Mutating an antibody against a Rufibacter protein

The target is a putative transcriptional regulator of a viral defense system from Rufibacter, or possibly one domain of it.

Target sequence: MEKFDQILLAVYVQVASLADPGDNPVTIASVQEALELTEQQLSVLLARLTEEGLIKISPIGTPPLLYLTRSGLARVRRKQNQAA

Starting antibody Fv, with the heavy chain (HC) and light chain (LC) each numbered sequentially: VH: QVQLVQSGAEVKKPGSSVKVSCKASGGNFNRHAYGWVRQAPGQGLEWVGSVIASSGTANYARKFQGRVTITADKSSNIAYMELTSLRFEDTAVYYCARIFPALIGGVWNENTGGMDVWGQGTTVTVSS VL: QSALTQPPSASGSPGQSVTISCTGTYNNIGGGNSVSWYQQHAGKVPKLMIFEDNLRESGVPDRFSGSKSGNTASLTVSGLQAEDEADYYCSSYDKSSDSWVFGGGTKLTVL

Backbone model:
């Protein structure tokens, strides 16, 4: 799904240069600002990404924090290589 | 990959009851709600009701209140719909469908996301 | 009586565009509740096409699009193909009944 890859990329571009990208969260607001999605639409897509095992959301933060999983990181890297 | 497999076709007499099962495989049963939608021959889709798998909280369309019970068994990943006092007009295909939740305001909400996975349907025929 | 109103039929020729309307009330579409669209070929189970007003389900071609304004949601099918011939149902959550509601369905014919 193209929207999945757009969200994964929006997270990835913020953490890609860090030593452990999957250990570095982003805010949901930073992803929403990068995309033309309503808060509700983004929330539904994040739930689907979580079910697919591509992200995880920590509810402890305010606002909640968003992490790429190992599978999410692998998927976005594959898409970046295909786009190259 | 999520799959919903329903119990087999039923032929029932008026006044009797039917209980249809819907076994979910794959995915996370407790993160979803399970809805029941029926379709009489040649007719459109009609909402029957739903159950939130995690809490067992059910909601029923007004037309079916008093005759329907919808439950979820978390240990077996099976949702059930029981319809009592059957009438000829209850003849239909009964579908179960997964309702995909969304995180809204920090809370999971099962009333959004649409019905993304459907069972194969169970034909219930009410005949004398 | 469907809670959401759809035209009973729609038609178009291959390559054309068709728009199917779905009109609700303040308690569902007009109150900001999301709209989903389902396709059902004859003898088949329904398939989710559009959710959250305009998001395409996985595997749905981009020639299917959804929109919503006021009390009315619309499904537009562009570049019509023979396989698009099916029944289409809209659905939304209704606050007053605390339940899902469906439109009556639209039979799309490809001429």
């Amino acid at each position: 799904m193209e929207k999945f890859d757009q969200i994964l990329l929006a997270v990835y571009v913020q953490v890609a240069s860090l030593a452990d990208p999957g250990d570095n969260p982003v805010t949901i607001a930073s992803v929403q600002e990068a995309l033309e999605l309503t808060e509700q639409q983004l929330s539904v897509l994040l739930a689907r990404l979580t079910e697919e095992g591509l992200i995880k959301i920590s509810p402890i933060g305010t606002p909640p924090l968003l992490y790429l999983t190992r599978s999410g990181l692998a998927r976005v890297r594959r898409k970046q290589n295909q786009a190259a | 990959q999520v799959q919903l497999v329903q119990s087999g076709a039923e032929v029932k007499k008026p006044g009797s009851s039917v209980k249809v099962s819907c076994k979910a495989s794959g995915g996370n049963f407790n993160r979803h709600a399970y809805g029941w939608v029926r379709q009489a021959p040649g007719q459109g889709l009609e909402w029957v009701g739903s159950v939130i798998a995690s809490s067992g909280t059910a909601n029923y369309a007004r037309k079916f209140q008093g005759r329907v019970t919808i439950t979820a068994d978390k240990s077996s990943n099976i949702a059930y719909m029981e319809l009592t006092s059957l009438r000829f007009e209850d003849t239909a295909v009964y579908y179960c469908a997964r309702i995909f939740p969304a995180l809204i305001g920090g809370v999971w909400n099962e009333n959004t996301g649409g019905m993304d996975v459907w069972g194969q349907g169970t034909t219930v025929t009410v005949s004398s | 009586q469907s809670a959401l109103t759809q035209p009973p039929s729609a038609s178009g020729s291959p390559g054309q565009s068709v728009t199917i309307s779905c009109t609700g009330t303040y308690n569902n579409i007009g109150g900001g509740n999301s709209v989903s669209w389902y396709q059902q070929h004859a003898g088949k189970v329904p398939k989710l096409m559009i959710f959250e007003d305009n998001l395409r389900e996985s595997g749905v071609p981009d020639r299917f699009s959804g929109s919503k304004s006021g009390n009315t949601a619309s499904l537009t099918v562009s570049g019509l193909q023979a396989e698009d011939e099916a029944d289409y149902y809209c659905s939304s959550y209704d606050k007053s009944s605390d339940s899902w509601v469906f439109g009556g369905g639209t039979k799309l014919t490809v001429l």

Every structure and outcome here reflects how a computer model sees the interface, and none was measured in a laboratory.

1. How does HC Ala102Ser + LC Phe51Asp compare with the starting design, the first reference? It is predicted to be severely damaging. In the reference, HC Ala102 rests against target Val44, and the framework residue LC Phe51 covers target Met1, Val44, Leu45 and Arg48. The mutant cannot be placed reliably, but polar side chains probably suit this largely hydrophobic patch poorly.

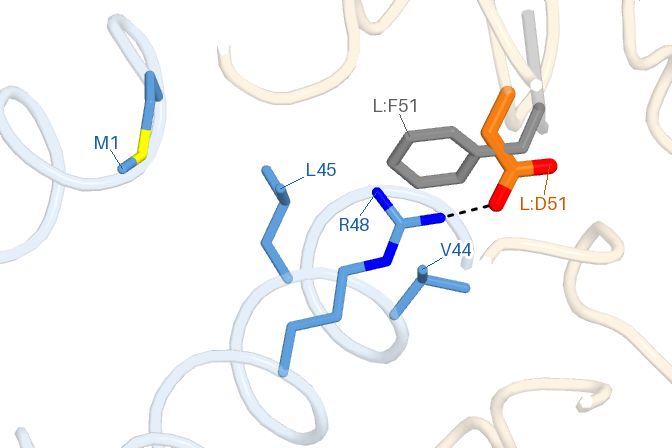
LC Phe51Asp beside target Met1, Val44, Leu45 and Arg48, with the old side chain gray, the new one orange and the target's residues blue. Here and below, any dashes link polar atoms that lie close in one sampled model; the text follows the consensus of the predictions, so the two can differ.

2. What follows from HC Met115Leu + LC Glu57Pro? A large reduction in affinity is expected, and no dependable pose emerges. HC Met115 has no stable target contact, whereas LC Glu57 in CDR-L2 forms a salt bridge with target Arg48. Proline cannot supply that charge and constrains the backbone, making it the likelier cause.

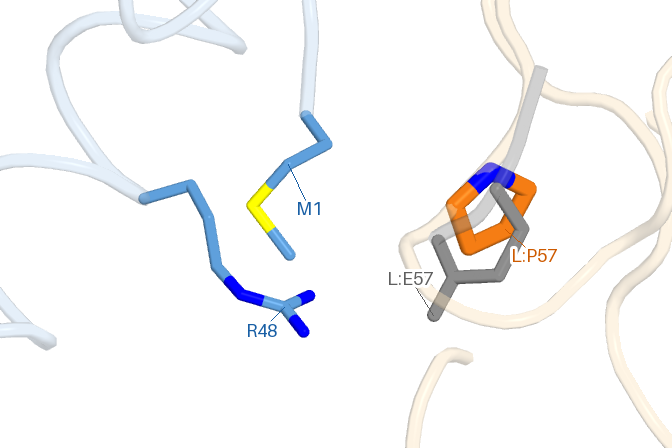
LC Glu57Pro with target Met1 and Arg48.

3. How does HC Phe100Asp + LC Phe51Met + LC Glu52Gly fare? The combination is predicted to be damaging. In the reference, HC Phe100 lies across target Ala47, Arg48 and Glu51, while LC Glu52 hydrogen-bonds to target Gln40 and Gln41. The mutant's pose is uncertain, and removing two aromatic rings along with a polar side chain leaves several possible causes.

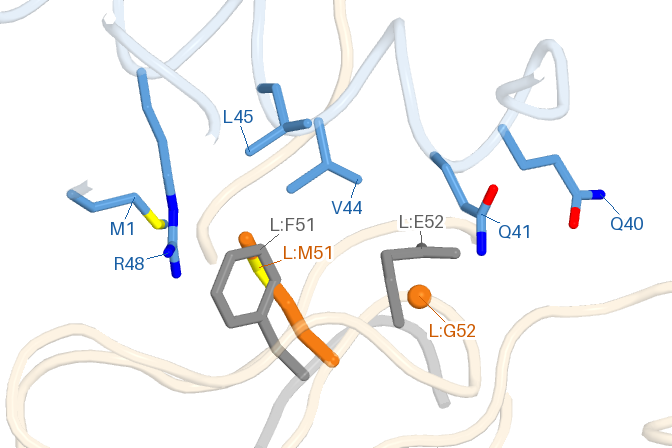
LC Phe51Met + LC Glu52Gly with target Met1, Gln40, Gln41, Val44, Leu45 and Arg48.

4. What does HC Ile104Pro + HC Gly114Leu do? It is expected to enhance affinity and becomes the reference. Neither original CDR-H3 residue holds a steady contact, but HC Pro104 now meets target Leu46 and Ile57, and HC Leu114 leans on target Arg48. HC Ala102 gains backbone hydrogen bonds to target Ser43 and Val44, while HC Trp108 leaves target Ala47. Added nonpolar contact and a more constrained loop may both help.

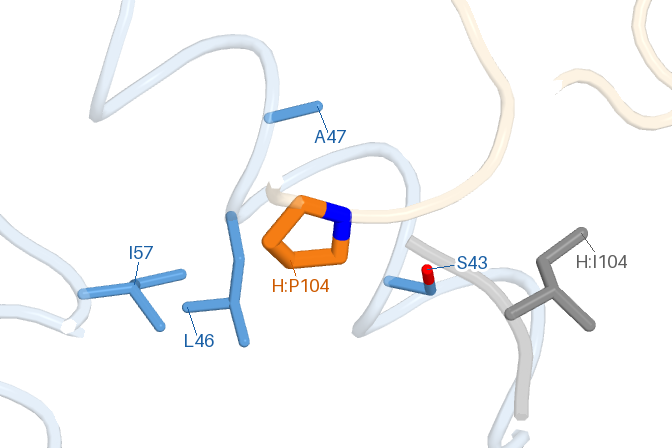
HC Ile104Pro near target Ser43, Leu46, Ala47 and Ile57, with the old binder laid onto the new pose.

5. What is the effect of HC Arg31Ser + LC Leu55Trp? The pair is predicted to be highly damaging and yields no trustworthy pose. In this reference, HC Arg31 only grazes target Thr50 and Glu51, and LC Leu55 nestles against target Lys3, Gln41 and Leu45. Tryptophan may be too bulky there, and serine removes a positive charge near the target's glutamate.

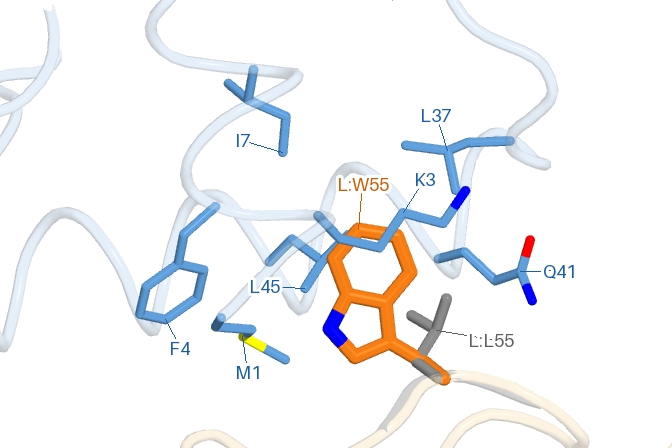
LC Leu55Trp laid onto the earlier design's pose, near target residues including Lys3, Phe4, Gln41 and Leu45.

6. Where does HC Pro101Leu + HC Trp108Glu + LC Leu55Ile lead? The set is predicted to be advantageous and becomes the reference. The mutated sites change little: HC 101 still skims target Ala47, HC 108 remains uninvolved, and LC Ile55 keeps leucine's partners. Elsewhere, LC Phe51 reaches target Phe4, and LC Ser58 and Gly59 hydrogen-bond to target Glu2. A better hold on the target's N-terminus may outweigh the loss of HC Ala102's hydrogen bonds and HC Pro104's contact with target Ile57.

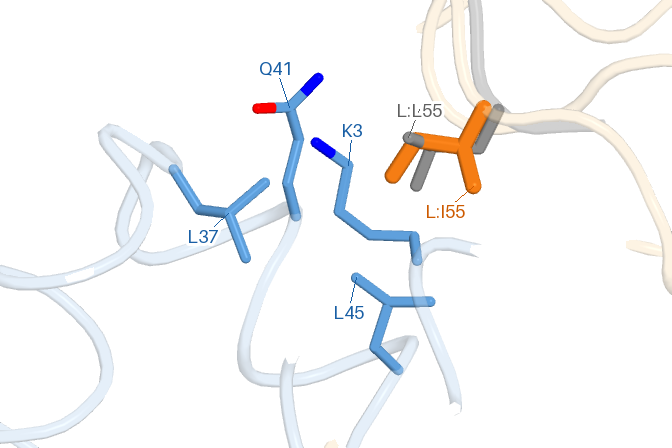
LC Leu55Ile with target Lys3, Leu37, Gln41 and Leu45.

7. What happens with HC Ile52Thr + HC Glu108Trp? Enhanced affinity is expected, so this mutant, with tryptophan restored at HC 108, becomes the reference. Neither HC 52 in CDR-H2 nor HC 108 makes a steady contact before or after. HC Thr112, however, settles against target Gln40 and Val44, and LC Glu52 regains a hydrogen bond to target Gln40. Any benefit seems indirect and cannot be assigned to either mutation.

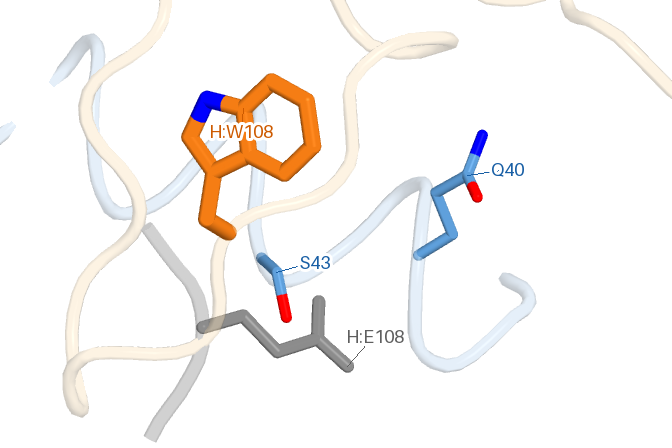
HC Glu108Trp with target Gln40 and Ser43.

8. How does HC Arg98Lys + HC Leu103Tyr + LC Phe51Ile compare? It is expected to reduce affinity sharply. LC Ile51 only brushes target Val44 and Leu45 and misses Phe4, all of which the ring covers. HC Lys98 keeps the salt bridge to target Glu51 but sits near the like-charged target Arg48, and HC Tyr103 stays peripheral. HC Asp116 also approaches target Glu51, and HC Asn28 lets go of it. Poorer packing and charge repulsion probably both contribute.

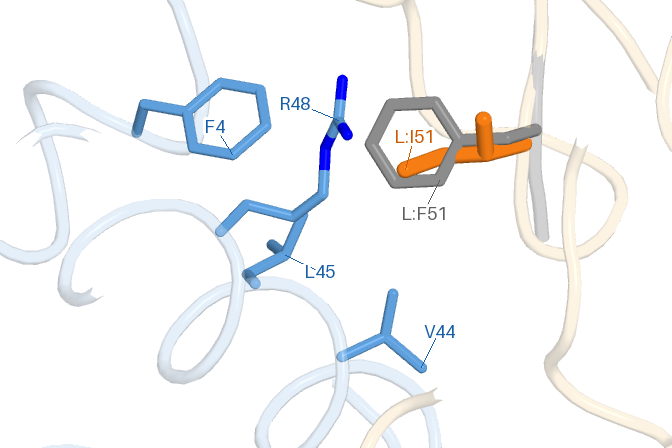
LC Phe51Ile with target Phe4, Val44, Leu45 and Arg48.

9. What is the forecast for LC Ser34Tyr + LC Phe51Ile + LC Glu52Phe? These mutations are predicted to be very damaging. LC Ile51 retains just a glancing contact with target Leu45. LC Phe52 touches target Gln41 and Val44 but loses glutamate's hydrogen bonds, and LC Tyr34 in CDR-L1, like serine, makes only faint contact. HC Asn28 again releases target Glu51. The new rings apparently cannot make up for the lost packing and polar contacts.

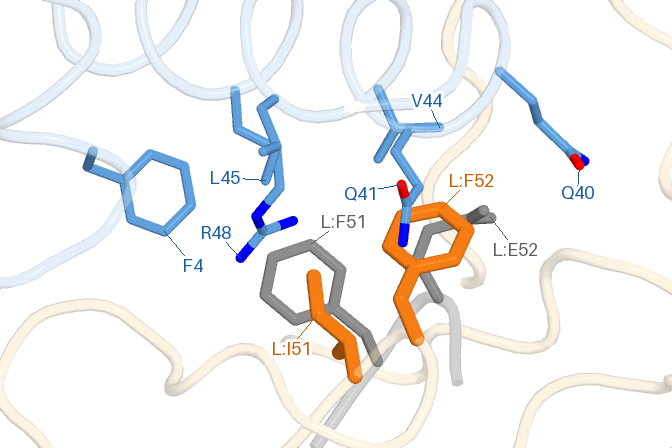
LC Glu52Phe + LC Phe51Ile with target Phe4, Gln40, Gln41, Val44, Leu45 and Arg48.

10. What comes of HC Leu114Ile + LC Glu52Asp + LC Ser58Phe? Affinity is expected to fall steeply, and the mutant has no reliable pose. HC Leu114 by now makes only light contact with target Val44 and Arg48. The shorter aspartate may not reach target Gln40 as LC Glu52 does, and phenylalanine lacks the hydroxyl of LC Ser58, which hydrogen-bonds to target Glu2.

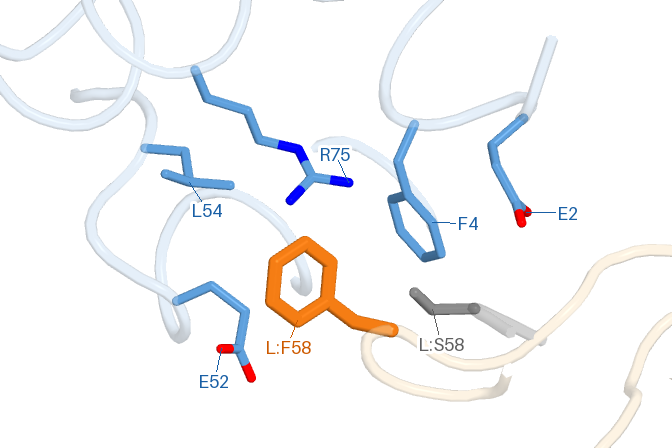
LC Ser58Phe with target Glu2, Phe4, Glu52, Leu54 and Arg75.

11. What about HC Leu103Asn + HC Asn111Phe? The pair is predicted to be tolerated, with little change, and the reference stays. The original CDR-H3 residues just skim target Ala47 and Gln40, respectively, and their replacements make no steady contact. HC Ala102 gains contact with target Val44 while some contacts elsewhere lapse, including HC Asn28's backbone hydrogen bond. Both mutated side chains appear peripheral.

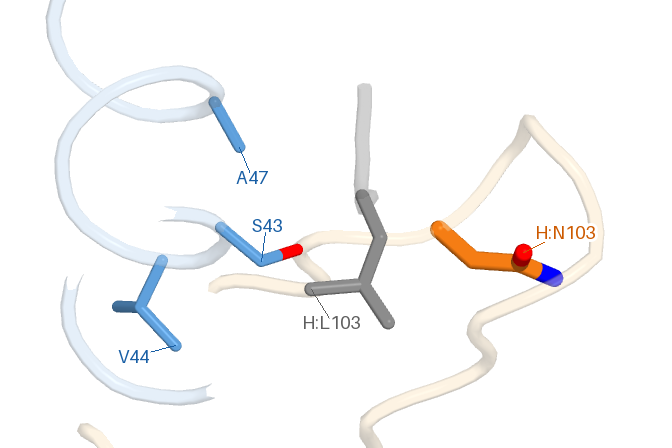
HC Leu103Asn with target Ser43, Val44 and Ala47.

12. How does the antibody respond to HC Arg98Lys + HC Asp116Ala? Reduced affinity is expected. HC Lys98 still pairs with target Glu51, but HC Ala116 cannot form aspartate's salt bridge with target Arg48. HC Asn28 also loses its hold on target Glu51, and a new backbone hydrogen bond from HC Leu103 to target Ser43 seems not to compensate. The missing charge pair is a plausible cause, though lysine may share the blame.

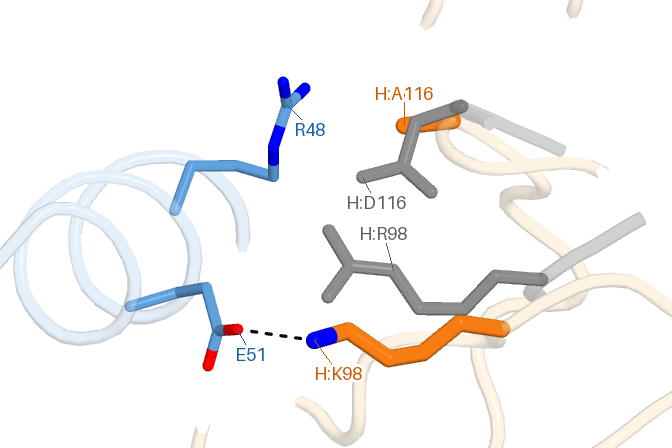
HC Arg98Lys + HC Asp116Ala with target Arg48 and Glu51.

13. What does HC Asn28Gln + HC Leu114Thr bring? It is predicted to be damaging. HC Asn28 in CDR-H1 lies against target Glu51 and hydrogen-bonds to it through both backbone and side chain, whereas the longer glutamine keeps only the backbone bond. HC Thr114 loses leucine's light contact with target Val44 and Arg48. Side-chain length may matter at HC 28 even when the amide is preserved.

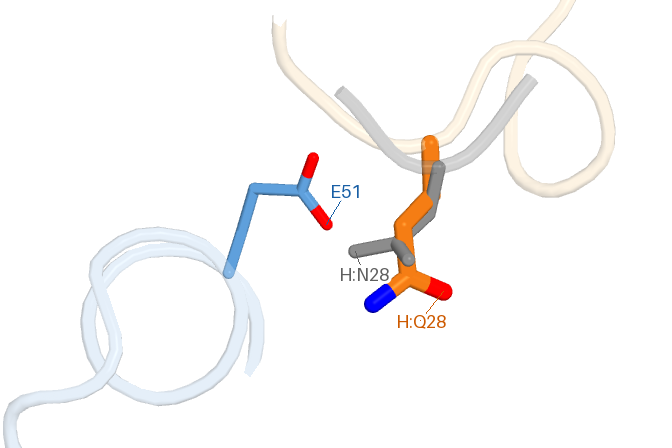
HC Asn28Gln with target Glu51.

14. How does HC Leu103Phe + LC Glu52Trp perform? A major loss of affinity is expected. LC Trp52 still lies against target Gln40, Gln41 and Val44, but without glutamate's hydrogen bonds. HC Phe103 makes no steady contact, HC Asn28 loosens on target Glu51, and HC Thr112 leaves target Gln40. Since HC 103 is peripheral and accepts asparagine in mutant 11, LC 52 is the stronger suspect.

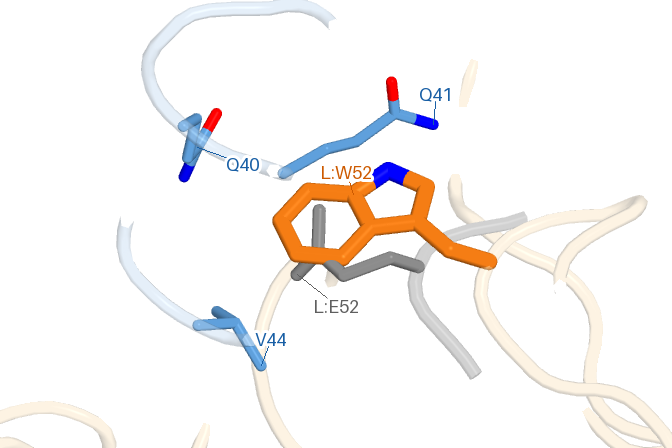
LC Glu52Trp with target Gln40, Gln41 and Val44.

15. What results from HC Asn28Pro + LC Ser58Met? The prediction is that this pair is damaging. HC Pro28 still touches target Glu51 but has neither a backbone NH nor a side-chain amide to bond with it. LC Met58 keeps contact with target Phe4 and reaches target Glu52, yet loses the hydrogen bond to target Glu2. At both sites, nonpolar contact seems an inadequate substitute for hydrogen bonding.

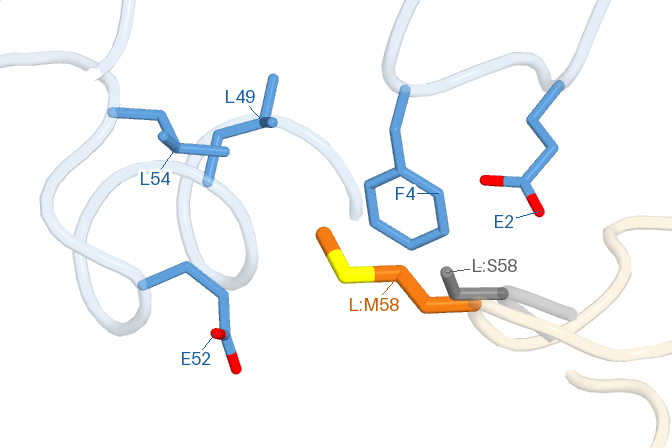
LC Ser58Met with target Glu2, Phe4, Leu49, Glu52 and Leu54.

16. What is the outcome of LC Asn54Lys + LC Arg56Lys? These CDR-L2 mutations are expected to reduce affinity greatly. LC Lys54 trades asparagine's hydrogen bond to target Gln41 for fleeting contact with that residue and target Glu36. LC Lys56 loses arginine's slight contact with target Phe4. LC Phe51 and Ser58 also leave target Phe4, with LC Phe51 meeting target Arg48 instead, which suggests that the loop sits less well as a whole.

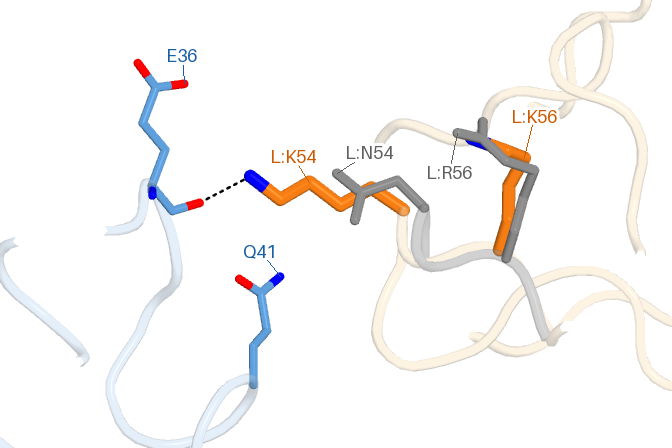
LC Asn54Lys + LC Arg56Lys with target Glu36 and Gln41.

17. How does HC Phe100Leu + LC Ser34Arg + LC Ser58Leu turn out? It is predicted to be strongly damaging. HC Leu100 keeps target Ala47 and Arg48 but no longer reaches Glu51, LC Leu58 loses the hydrogen bond to target Glu2, and LC Arg34 remains marginal. The pose shifts, pulling HC Asn28 off target Glu51 and bringing HC Arg98 near the like-charged target Arg48. New CDR-H3 contacts with target Ser43 and Ile57 apparently do not offset these changes.

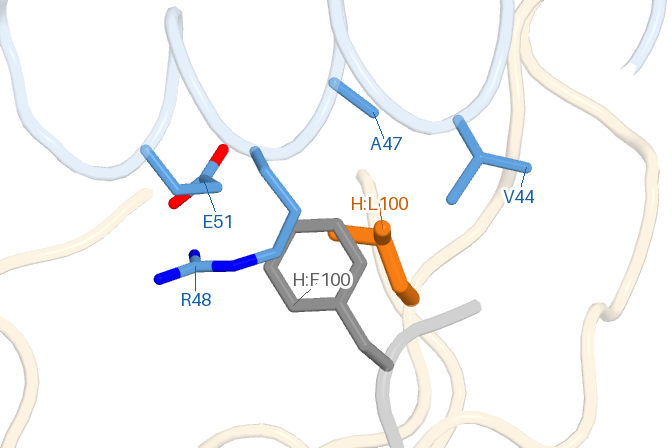
HC Phe100Leu with target Val44, Ala47, Arg48 and Glu51.

The best design overall is mutant 7, which differs from the start by HC Ile52Thr + HC Pro101Leu + HC Ile104Pro + HC Gly114Leu + LC Leu55Ile. It is expected to enhance affinity greatly over the start, although its modelled interface is only moderately certain.

Final sequence: VH: QVQLVQSGAEVKKPGSSVKVSCKASGGNFNRHAYGWVRQAPGQGLEWVGSVTASSGTANYARKFQGRVTITADKSSNIAYMELTSLRFEDTAVYYCARIFLALPGGVWNENTGLMDVWGQGTTVTVSS VL: QSALTQPPSASGSPGQSVTISCTGTYNNIGGGNSVSWYQQHAGKVPKLMIFEDNIRESGVPDRFSGSKSGNTASLTVSGLQAEDEADYYCSSYDKSSDSWVFGGGTKLTVL

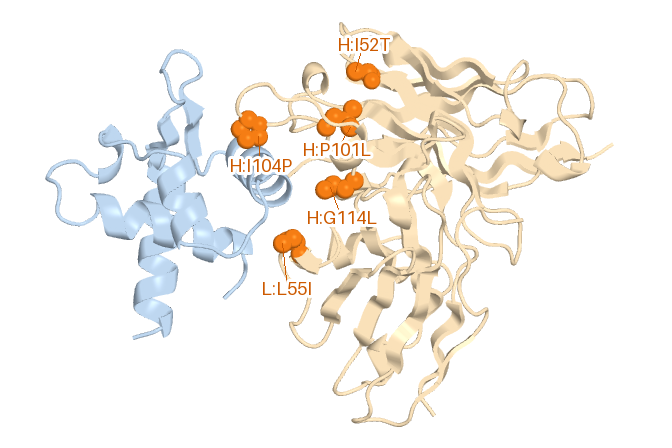
The whole final complex, with the target pale blue, the binder pale orange and the side chains that differ from the start as orange spheres.

The predictions favor a binder that surrounds the target helix running through Gln40 to Glu51 and also reaches the target's N-terminus. Target Glu51 is best served by positive charges and hydrogen-bond donors, supplied by HC Asn28, Arg31, His32 and Arg98, and target Arg48 by the acidic HC Asp116 and LC Glu57. Aromatic rings suit HC 100, over target Ala47, Arg48 and Glu51, and LC 51, over target Phe4, Val44 and Leu45. A medium-sized aliphatic side chain suits LC 55. LC Glu52 and Asn54 provide polar partners for target Gln40 and Gln41, with HC Thr112 resting against target Gln40 and Val44, while LC Ser58 and the Gly59 backbone hold target Glu2.

The predictions disfavor giving up either ring, removing the acids around target Arg48, altering HC Asn28 or LC Glu52 even conservatively, and putting bulky nonpolar groups in place of hydrogen-bonding ones. The gains come with mutations at peripheral positions, mostly in CDR-H3, and a conservative swap at LC 55. Because every mutant combines several mutations, each preference for a single position remains an inference.